Changes to a minibinder against a Pedobacter PKD domain-containing protein

The starting design was a 77-residue minibinder with three helices, modelled against a PKD domain-containing protein from Pedobacter, or possibly one domain of it. These structures and outcomes all come from computer models, and none has been checked by experiment.

Target sequence: MKIEKLIGCLLIVAMSFVACKKTSERVIDCFGESFLLSVHVKVNEANGKQVATEVKYLGSKTISGIKWEYGDGSTESTTGLVGNHTYASAGTYTVKARVSFRDGKSSCEVDPTKNVSIQ

Starting design: SAFARALEITYILLDYYLNNDPSDEDAEELESKMKNLFKLYISFFEENGEYEYARILSELRKEVMAIIEEGRKERHQ

The two are predicted to dock like this:
Amino acid sequence: MKIEKLIGCLLIVAMSFVACKKTSERVIDCFGESFLLSVHVKVNEANGKQVATEVKYLGSKTISGIKWEYGDGSTESTTGLVGNHTYASAGTYTVKARVSFRDGKSSCEVDPTKNVSIQ
Amino acid sequence: SAFARALEITYILLDYYLNNDPSDEDAEELESKMKNLFKLYISFFEENGEYEYARILSELRKEVMAIIEEGRKERHQ
Repeated sequence: MKIEKLIGCLLIVAMSFVACKKTSERVIDCFGESFLLSVHVKVNEANGKQVATEVKYLGSKTISGIKWEYGDGSTESTTGLVGNHTYASAGTYTVKARVSFRDGKSSCEVDPTKNVSIQ
Repeated sequence: SAFARALEITYILLDYYLNNDPSDEDAEELESKMKNLFKLYISFFEENGEYEYARILSELRKEVMAIIEEGRKERHQ
């Protein structure tokens, strides 16, 4: 099958289902959203124990909030996609973003993670 | 439907992969997400007796992985 026809077929089918707003408005597909979320962690160049974290989201659902868990017992709640943290000790930490989605009265949580090495 | 959702997510990931010139790290993450997407959705359809959907996704996976491989080669020129 040629790539052009494959991509075209995907687009036509996807647009048909995306245009069905009534179904989307009643149920949030948390399983599917997990593939569209990631956590990126940037270690500060001047202070290797300081990080900026960010949720990257390729989907179209509304994120209502993020609770960050930095892996050292510290947490931070944000309304934006960016978190900031300074670790007290070197180590390998798992950063978790507890991402909340809201669609009317329906809600769900997806928890992408990223490991970071602090020197 | 779950099948339509699987196709939609595949499109979003592939479109981003092809049109945003991702770094090697970002490209590897996207490839991993697409592989997991196919693995989990294909298993889901097989477990639920939706064998034709599983077959279609298996063929789509082959085409998508080929597109990703060609993109990887072009980035490393």

The binder's first two helices lay over a greasy helical stretch of the target. Binder I9, I12, L13, L37, L40 and Y41 together covered target F31, G32, F35 and L36, while binder I12 and Y16 met target L58. Around this patch, binder R5 formed salt bridges with target D29 and E33, and binder E25 with target K114. Binder E29 hydrogen-bonded to target H40, and binder K33 to the backbone of target L37. Other residues on the first and third helices rested against the target's hydrophobic N-terminal segment.

Each trial changed the binder and was compared with the reference, the best design up to that point.

Trial 1. L to S at position 40, together with E to R at position 47, was predicted to be helpful. On the second helix, the small polar serine still lay against target F31 and F35, as leucine had, while position 47 had no lasting contact with either side chain. A bulky residue therefore seemed unnecessary at 40, but the contacts did not explain the gain or assign it to either change. This design became the reference.

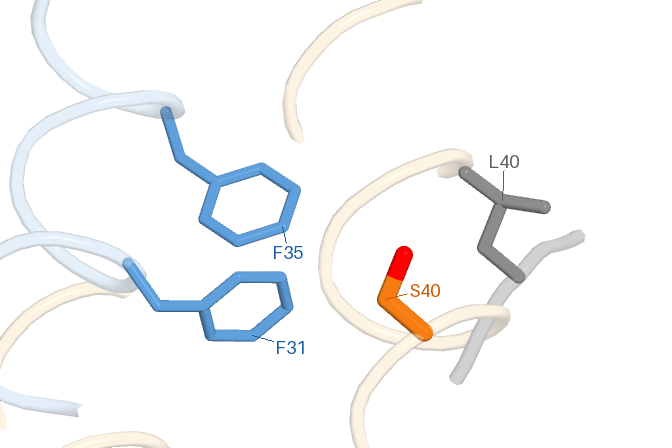
L to S at position 40 beside target F31 and F35, with the old side chain gray, the new one orange and target residues blue. Dashes in these pictures mark polar contacts in a single prediction; some don't hold up in repeat predictions, and the text doesn't count them.

Trial 2. K to R at position 33 was predicted to be harmless but brought no gain. This second-helix residue moved its hydrogen bond from the backbone of target L37 to that of F35. The binder settled differently, and its E29 lost the bond to target H40. Arginine, another long, positive donor, could apparently stand in for lysine, but the reference kept K33.

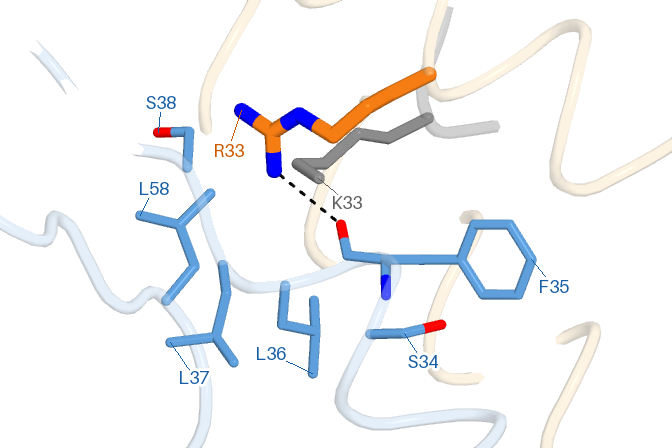
K to R at position 33, with target F35, L37 and their neighbors.

Trial 3. R to Q at position 5, with K to Y at position 33, gave a large predicted loss. In the reference, binder R5 on the first helix paired with target E33, and binder K33 bonded to the target backbone. The variant could not be placed reliably on the target. Removing both positive charges may have undone two polar anchors, though their effects could not be separated. Both changes were dropped.

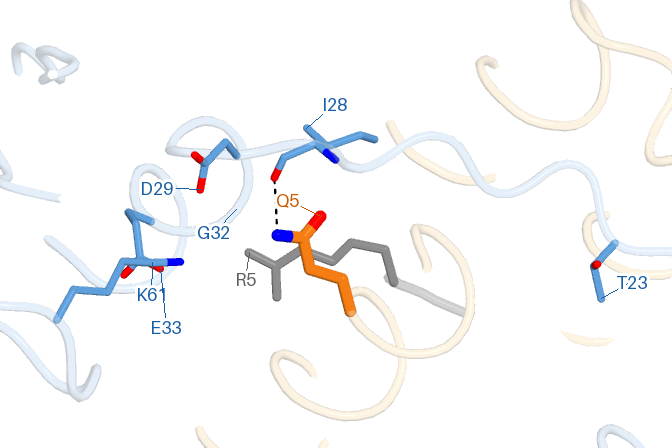
R to Q at position 5, near target I28, D29 and E33.

Trial 4. E to R at position 70 was expected neither to help nor to hurt. The glutamate, on the third helix, had no persistent partner, and arginine only grazed target I3 as the binder moved. Reversing a charge so far out on the rim seemed to matter little, and the reference stood.

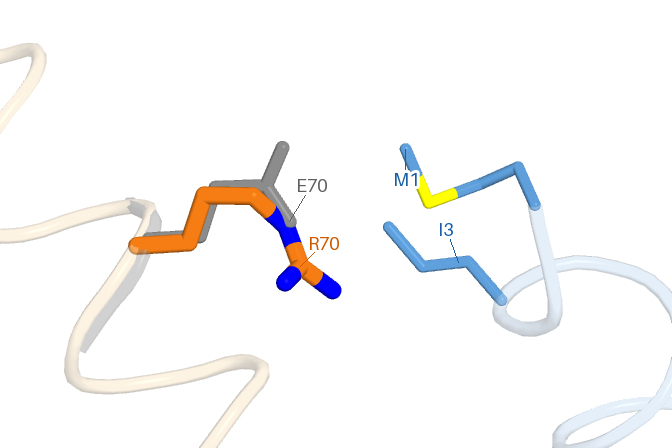
E to R at position 70, near target M1 and I3, with the old binder overlaid on the new pose.

Trial 5. I to V at position 67 was predicted to be neutral. Although this third-helix isoleucine had met target I3 in the starting design, it had no regular contact in the reference, and neither did valine. Removing one carbon probably cost nothing for that reason. The change was not kept.

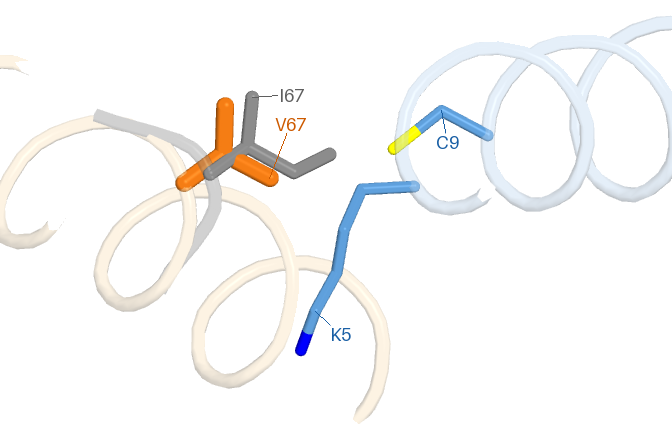
I to V at position 67, with target K5 and C9.

Trial 6. A to F at position 2 and L to F at position 13 made a poorer predicted binder. At the start of the first helix, alanine had brushed target I28, whereas phenylalanine found no partner. Binder L13 had rested on target L36, and the larger ring also reached F35 and L58. The backbone of binder S1 gained a hydrogen bond to target E25. These added contacts did not account for the loss, which could have come from either change, and both were discarded.

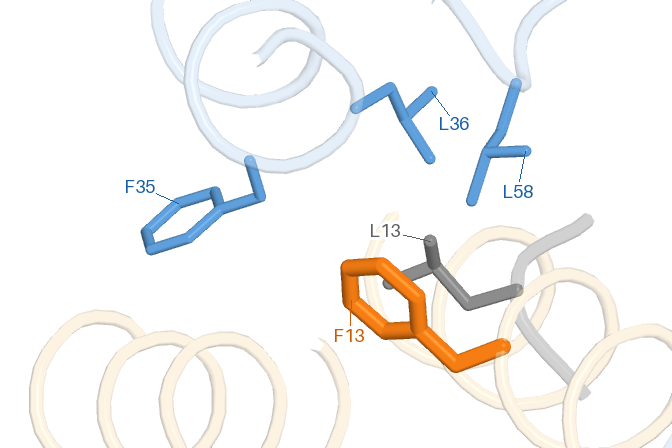
L to F at position 13, among target F35, L36 and L58.

Trial 7. I to S at position 9, combined with Y to W at position 41, was predicted to be very harmful. Binder I9 had covered target G32 and L36, and binder Y41 had lain against target F31 and F35. No dependable binding arrangement emerged for the variant. Serine may have left the greasy patch uncovered, or tryptophan may have crowded the two target rings. The reference was retained.

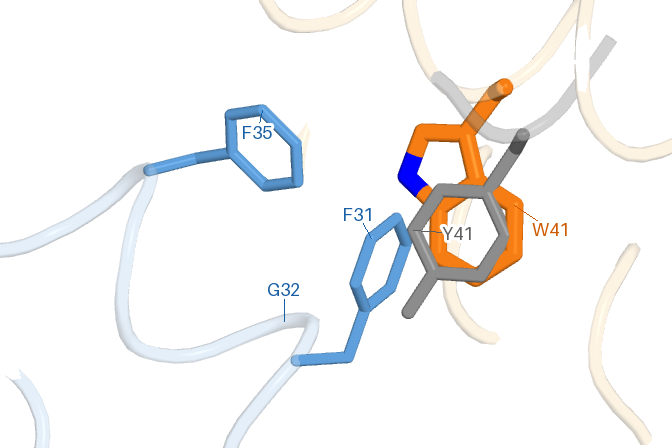
Y to W at position 41, beside target F31, G32 and F35.

Trial 8. Y to Q at position 16 and V to A at position 64 left predicted binding about the same. The tyrosine, on the first helix, had leaned on target K56 and L58, and glutamine kept only L58. Position 64, on the third helix, stayed out of contact. The binder repositioned and brought its I67 against target L6, which may have offset the lost contact. Neither change was carried forward.

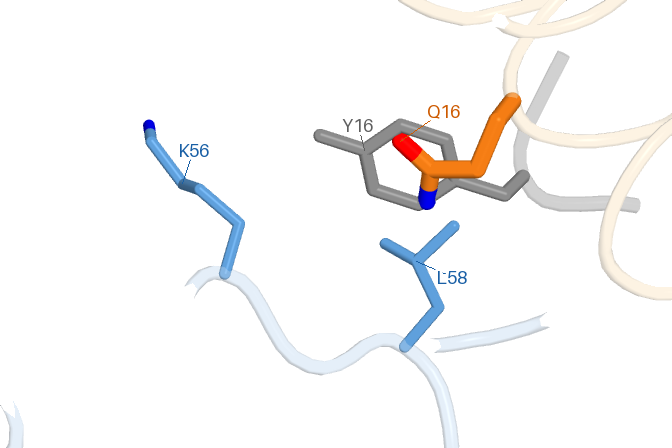
Y to Q at position 16, with target K56 and L58.

Trial 9. L to M at position 13 and Y to M at position 41 produced a large predicted loss. Binder L13 had sat firmly on target L36, but methionine only skimmed F35, L36 and L58. At 41, the tyrosine's contact with target F31 and F35 dwindled to a light touch on F31. Flexible methionines probably fitted this patch less snugly than a branched chain and a flat ring, though their separate costs were unknown. The pair was rejected.

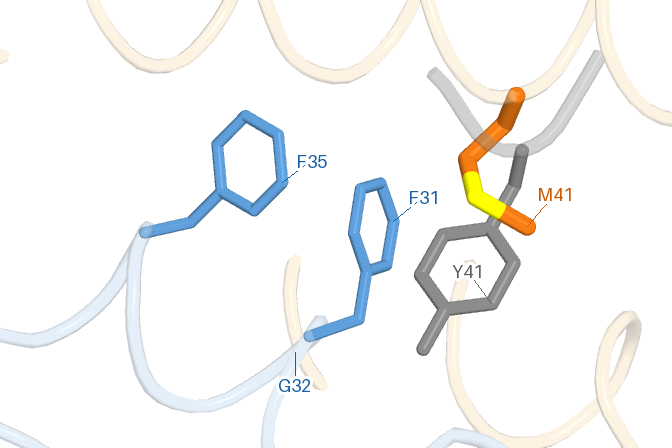
Y to M at position 41, next to target F31, G32 and F35.

Trial 10. E to P at position 70 was predicted to be harmless. Neither residue engaged the target, although binder Y41 lost its contact with target F35. Proline tends to disrupt helices, so its tolerance here, like that of arginine, suggested that the far end of the third helix contributed little. The reference was unchanged.

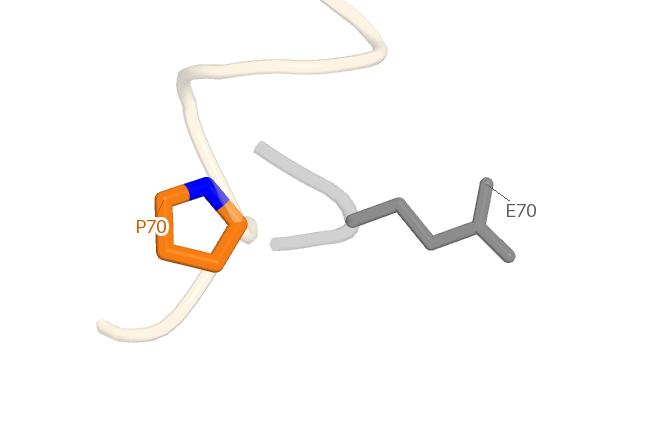
E to P at position 70, with the old binder overlaid on the new pose and no target residue close enough to draw.

Trial 11. F to L at position 45 was a predicted gain. Neither side chain, on the second helix, made a sustained contact with the target. Elsewhere, binder R5 came to lie against target I28 and bonded to the backbone of D29, and the backbone of binder S1 bonded to target E25. The smaller residue may have adjusted how the helices fitted together, seating the first one better. This design became the reference.

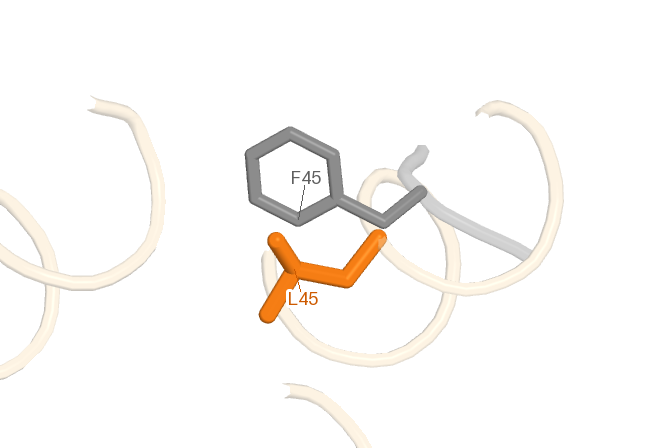
F to L at position 45, with no target residue near enough to be shown.

Trial 12. L to R at position 7, with L to V at position 18, was expected to hurt. Neither first-helix position held on to the target before or after. The binder nevertheless shifted, separating its Y11 from target L11, its E29 from target H40 and its I67 from target I3. A charge near the hydrophobic N-terminal segment, or valine's weaker preference for helices, could have been responsible. Both leucines were kept.

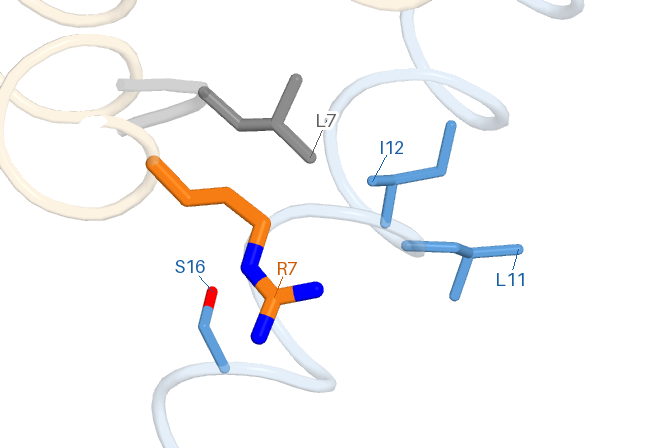
L to R at position 7, near target L11, I12 and S16.

Trial 13. E to K at position 8, with I to V at position 67, was predicted to be harmful. Position 8, on the first helix, had no stable partner in either form. Binder I67 met target I3 in this reference, and valine reached both I3 and L6. However, binder R5 lost its bonds to target D29 and E33, and binder E29 its bond to target H40. Valine alone had been neutral in an earlier reference, which pointed tentatively to the lysine, perhaps repelling R5 one turn away. Neither change was adopted.

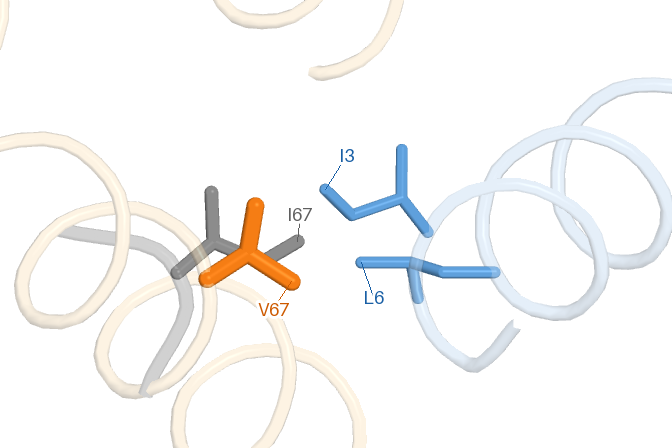
I to V at position 67, beside target I3 and L6, with the old binder overlaid on the new pose.

Trial 14. K to H at position 33 gave a poorer predicted binder. Histidine kept the bond to the backbone of target L37 and added one to S38. Binder E29 also bonded to target S38, and binder N36 met target F35, but the salt bridge from binder E25 to target K114 disappeared. Since arginine had been tolerated, length and positive charge seemed to matter more here than extra hydrogen bonds. Lysine stayed.

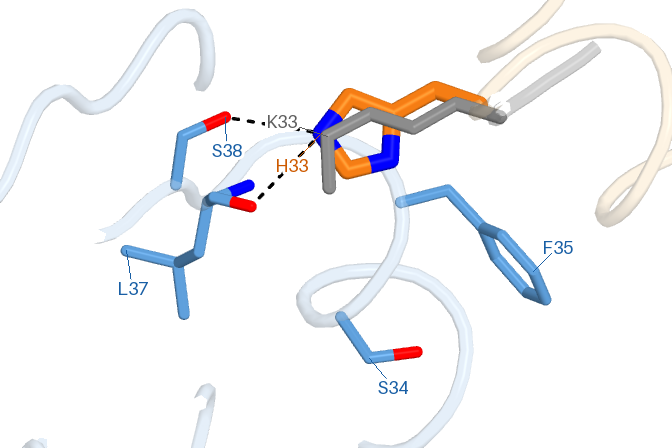
K to H at position 33, with target F35, L37 and S38.

Trial 15. I to W at position 12 was predicted to be strongly harmful. This first-helix isoleucine had nestled against target L36 and L58, whereas tryptophan made only glancing contact with them and with S60. Binder R5 left target I28, although binder E63 gained a contact with target L6. The large ring was probably too bulky to settle against the two leucines, and it was discarded.

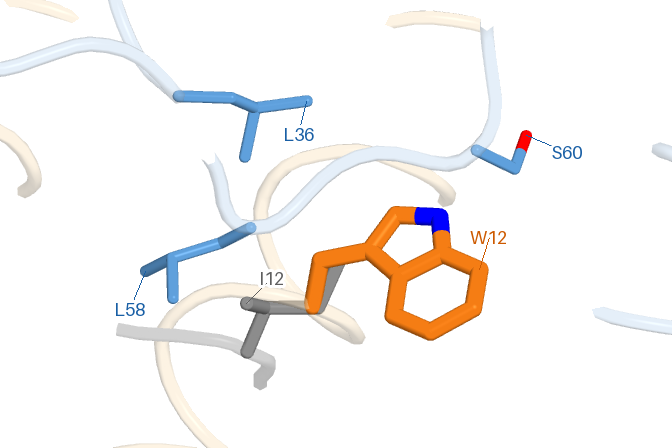
I to W at position 12, facing target L36, L58 and S60.

Trial 16. L to V at position 37 brought neither a predicted gain nor a loss. Both side chains rested on target F35 from the second helix, so a smaller hydrophobic residue appeared sufficient. The binder moved, giving up the S1 and R5 contacts gained in trial 11 at no evident cost, which cast doubt on their importance. The reference kept leucine.

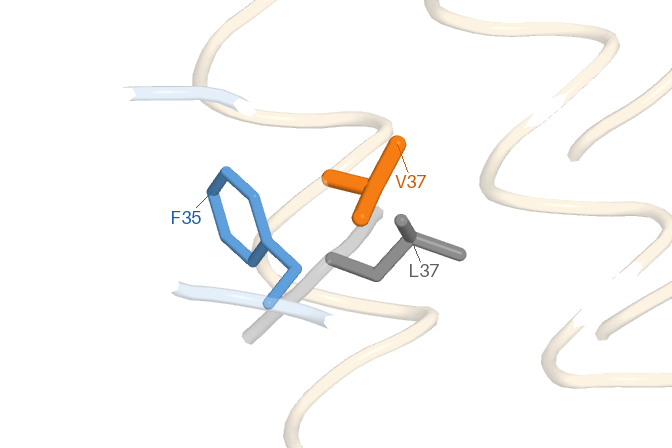
L to V at position 37, against target F35.

Trial 17. D to N at position 26 was expected to hurt. Both residues, early in the second helix, only brushed target H40, but binder Y11 lost target L11 and binder I67 lost target I3. Asparagine is nearly the same shape as aspartate, so the missing negative charge was a plausible cause, although no local contact showed this. The change was dropped.

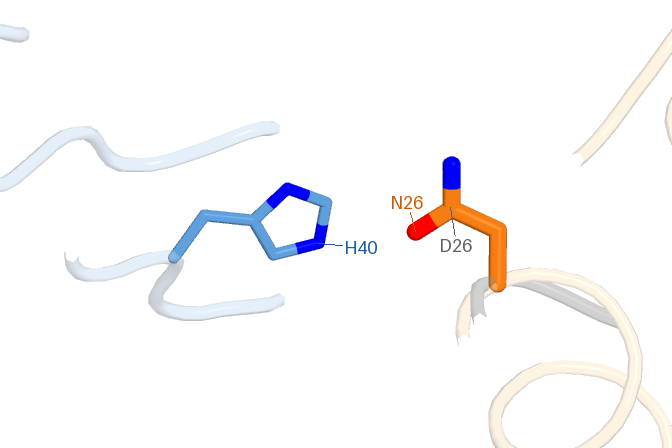
D to N at position 26, near target H40.

Trial 18. D to E at position 26 made a better predicted binder. Where aspartate had just reached target H40, glutamate lay against it and formed a salt bridge with target K56. Binder R5 lost its contacts with target I28 and the backbone of D29. The extra carbon probably brought the negative charge within reach of the lysine, consistent with the loss seen when that charge was removed. This design became the reference.

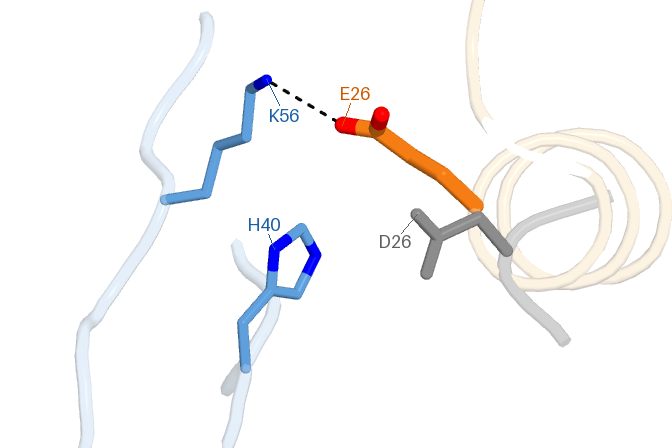
D to E at position 26, with target H40 and K56.

The design from trial 18 was the best overall, and a far better predicted binder than the start, with a confidently modelled interface. It carried D to E at position 26, L to S at position 40, F to L at position 45 and E to R at position 47.

Final design: SAFARALEITYILLDYYLNNDPSDEEAEELESKMKNLFKSYISFLERNGEYEYARILSELRKEVMAIIEEGRKERHQ

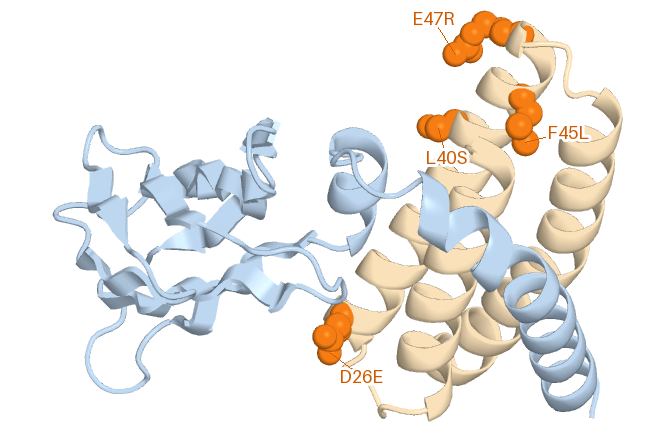
The final complex, with the target pale blue, the binder pale orange and the side chains that differ from the start as orange spheres.

For this target, the predictions favored close-fitting hydrophobic side chains over target F31, G32, F35, L36 and L58. These were branched residues at binder positions 9, 12 and 13, leucine or valine at 37, and tyrosine at 41, with serine sufficient at 40. Around that core, they favored glutamate at binder 26 to reach target H40 and K56, and lysine or arginine at 33 for the target backbone. The best design also kept R5 facing target D29 and E33, and E25 and E29 facing target K114. Leucine was preferred to phenylalanine at binder 45, apparently for indirect reasons, while position 70 was tolerant.

The predictions argued against tryptophan at binder 12, histidine at 33 and loss of the charge at 26. Paired changes that replaced I9, L13 or Y41, or removed the positive charges at both 5 and 33, also fared poorly, as did those adding a positive charge at 7 or 8, though the individual causes remained unresolved.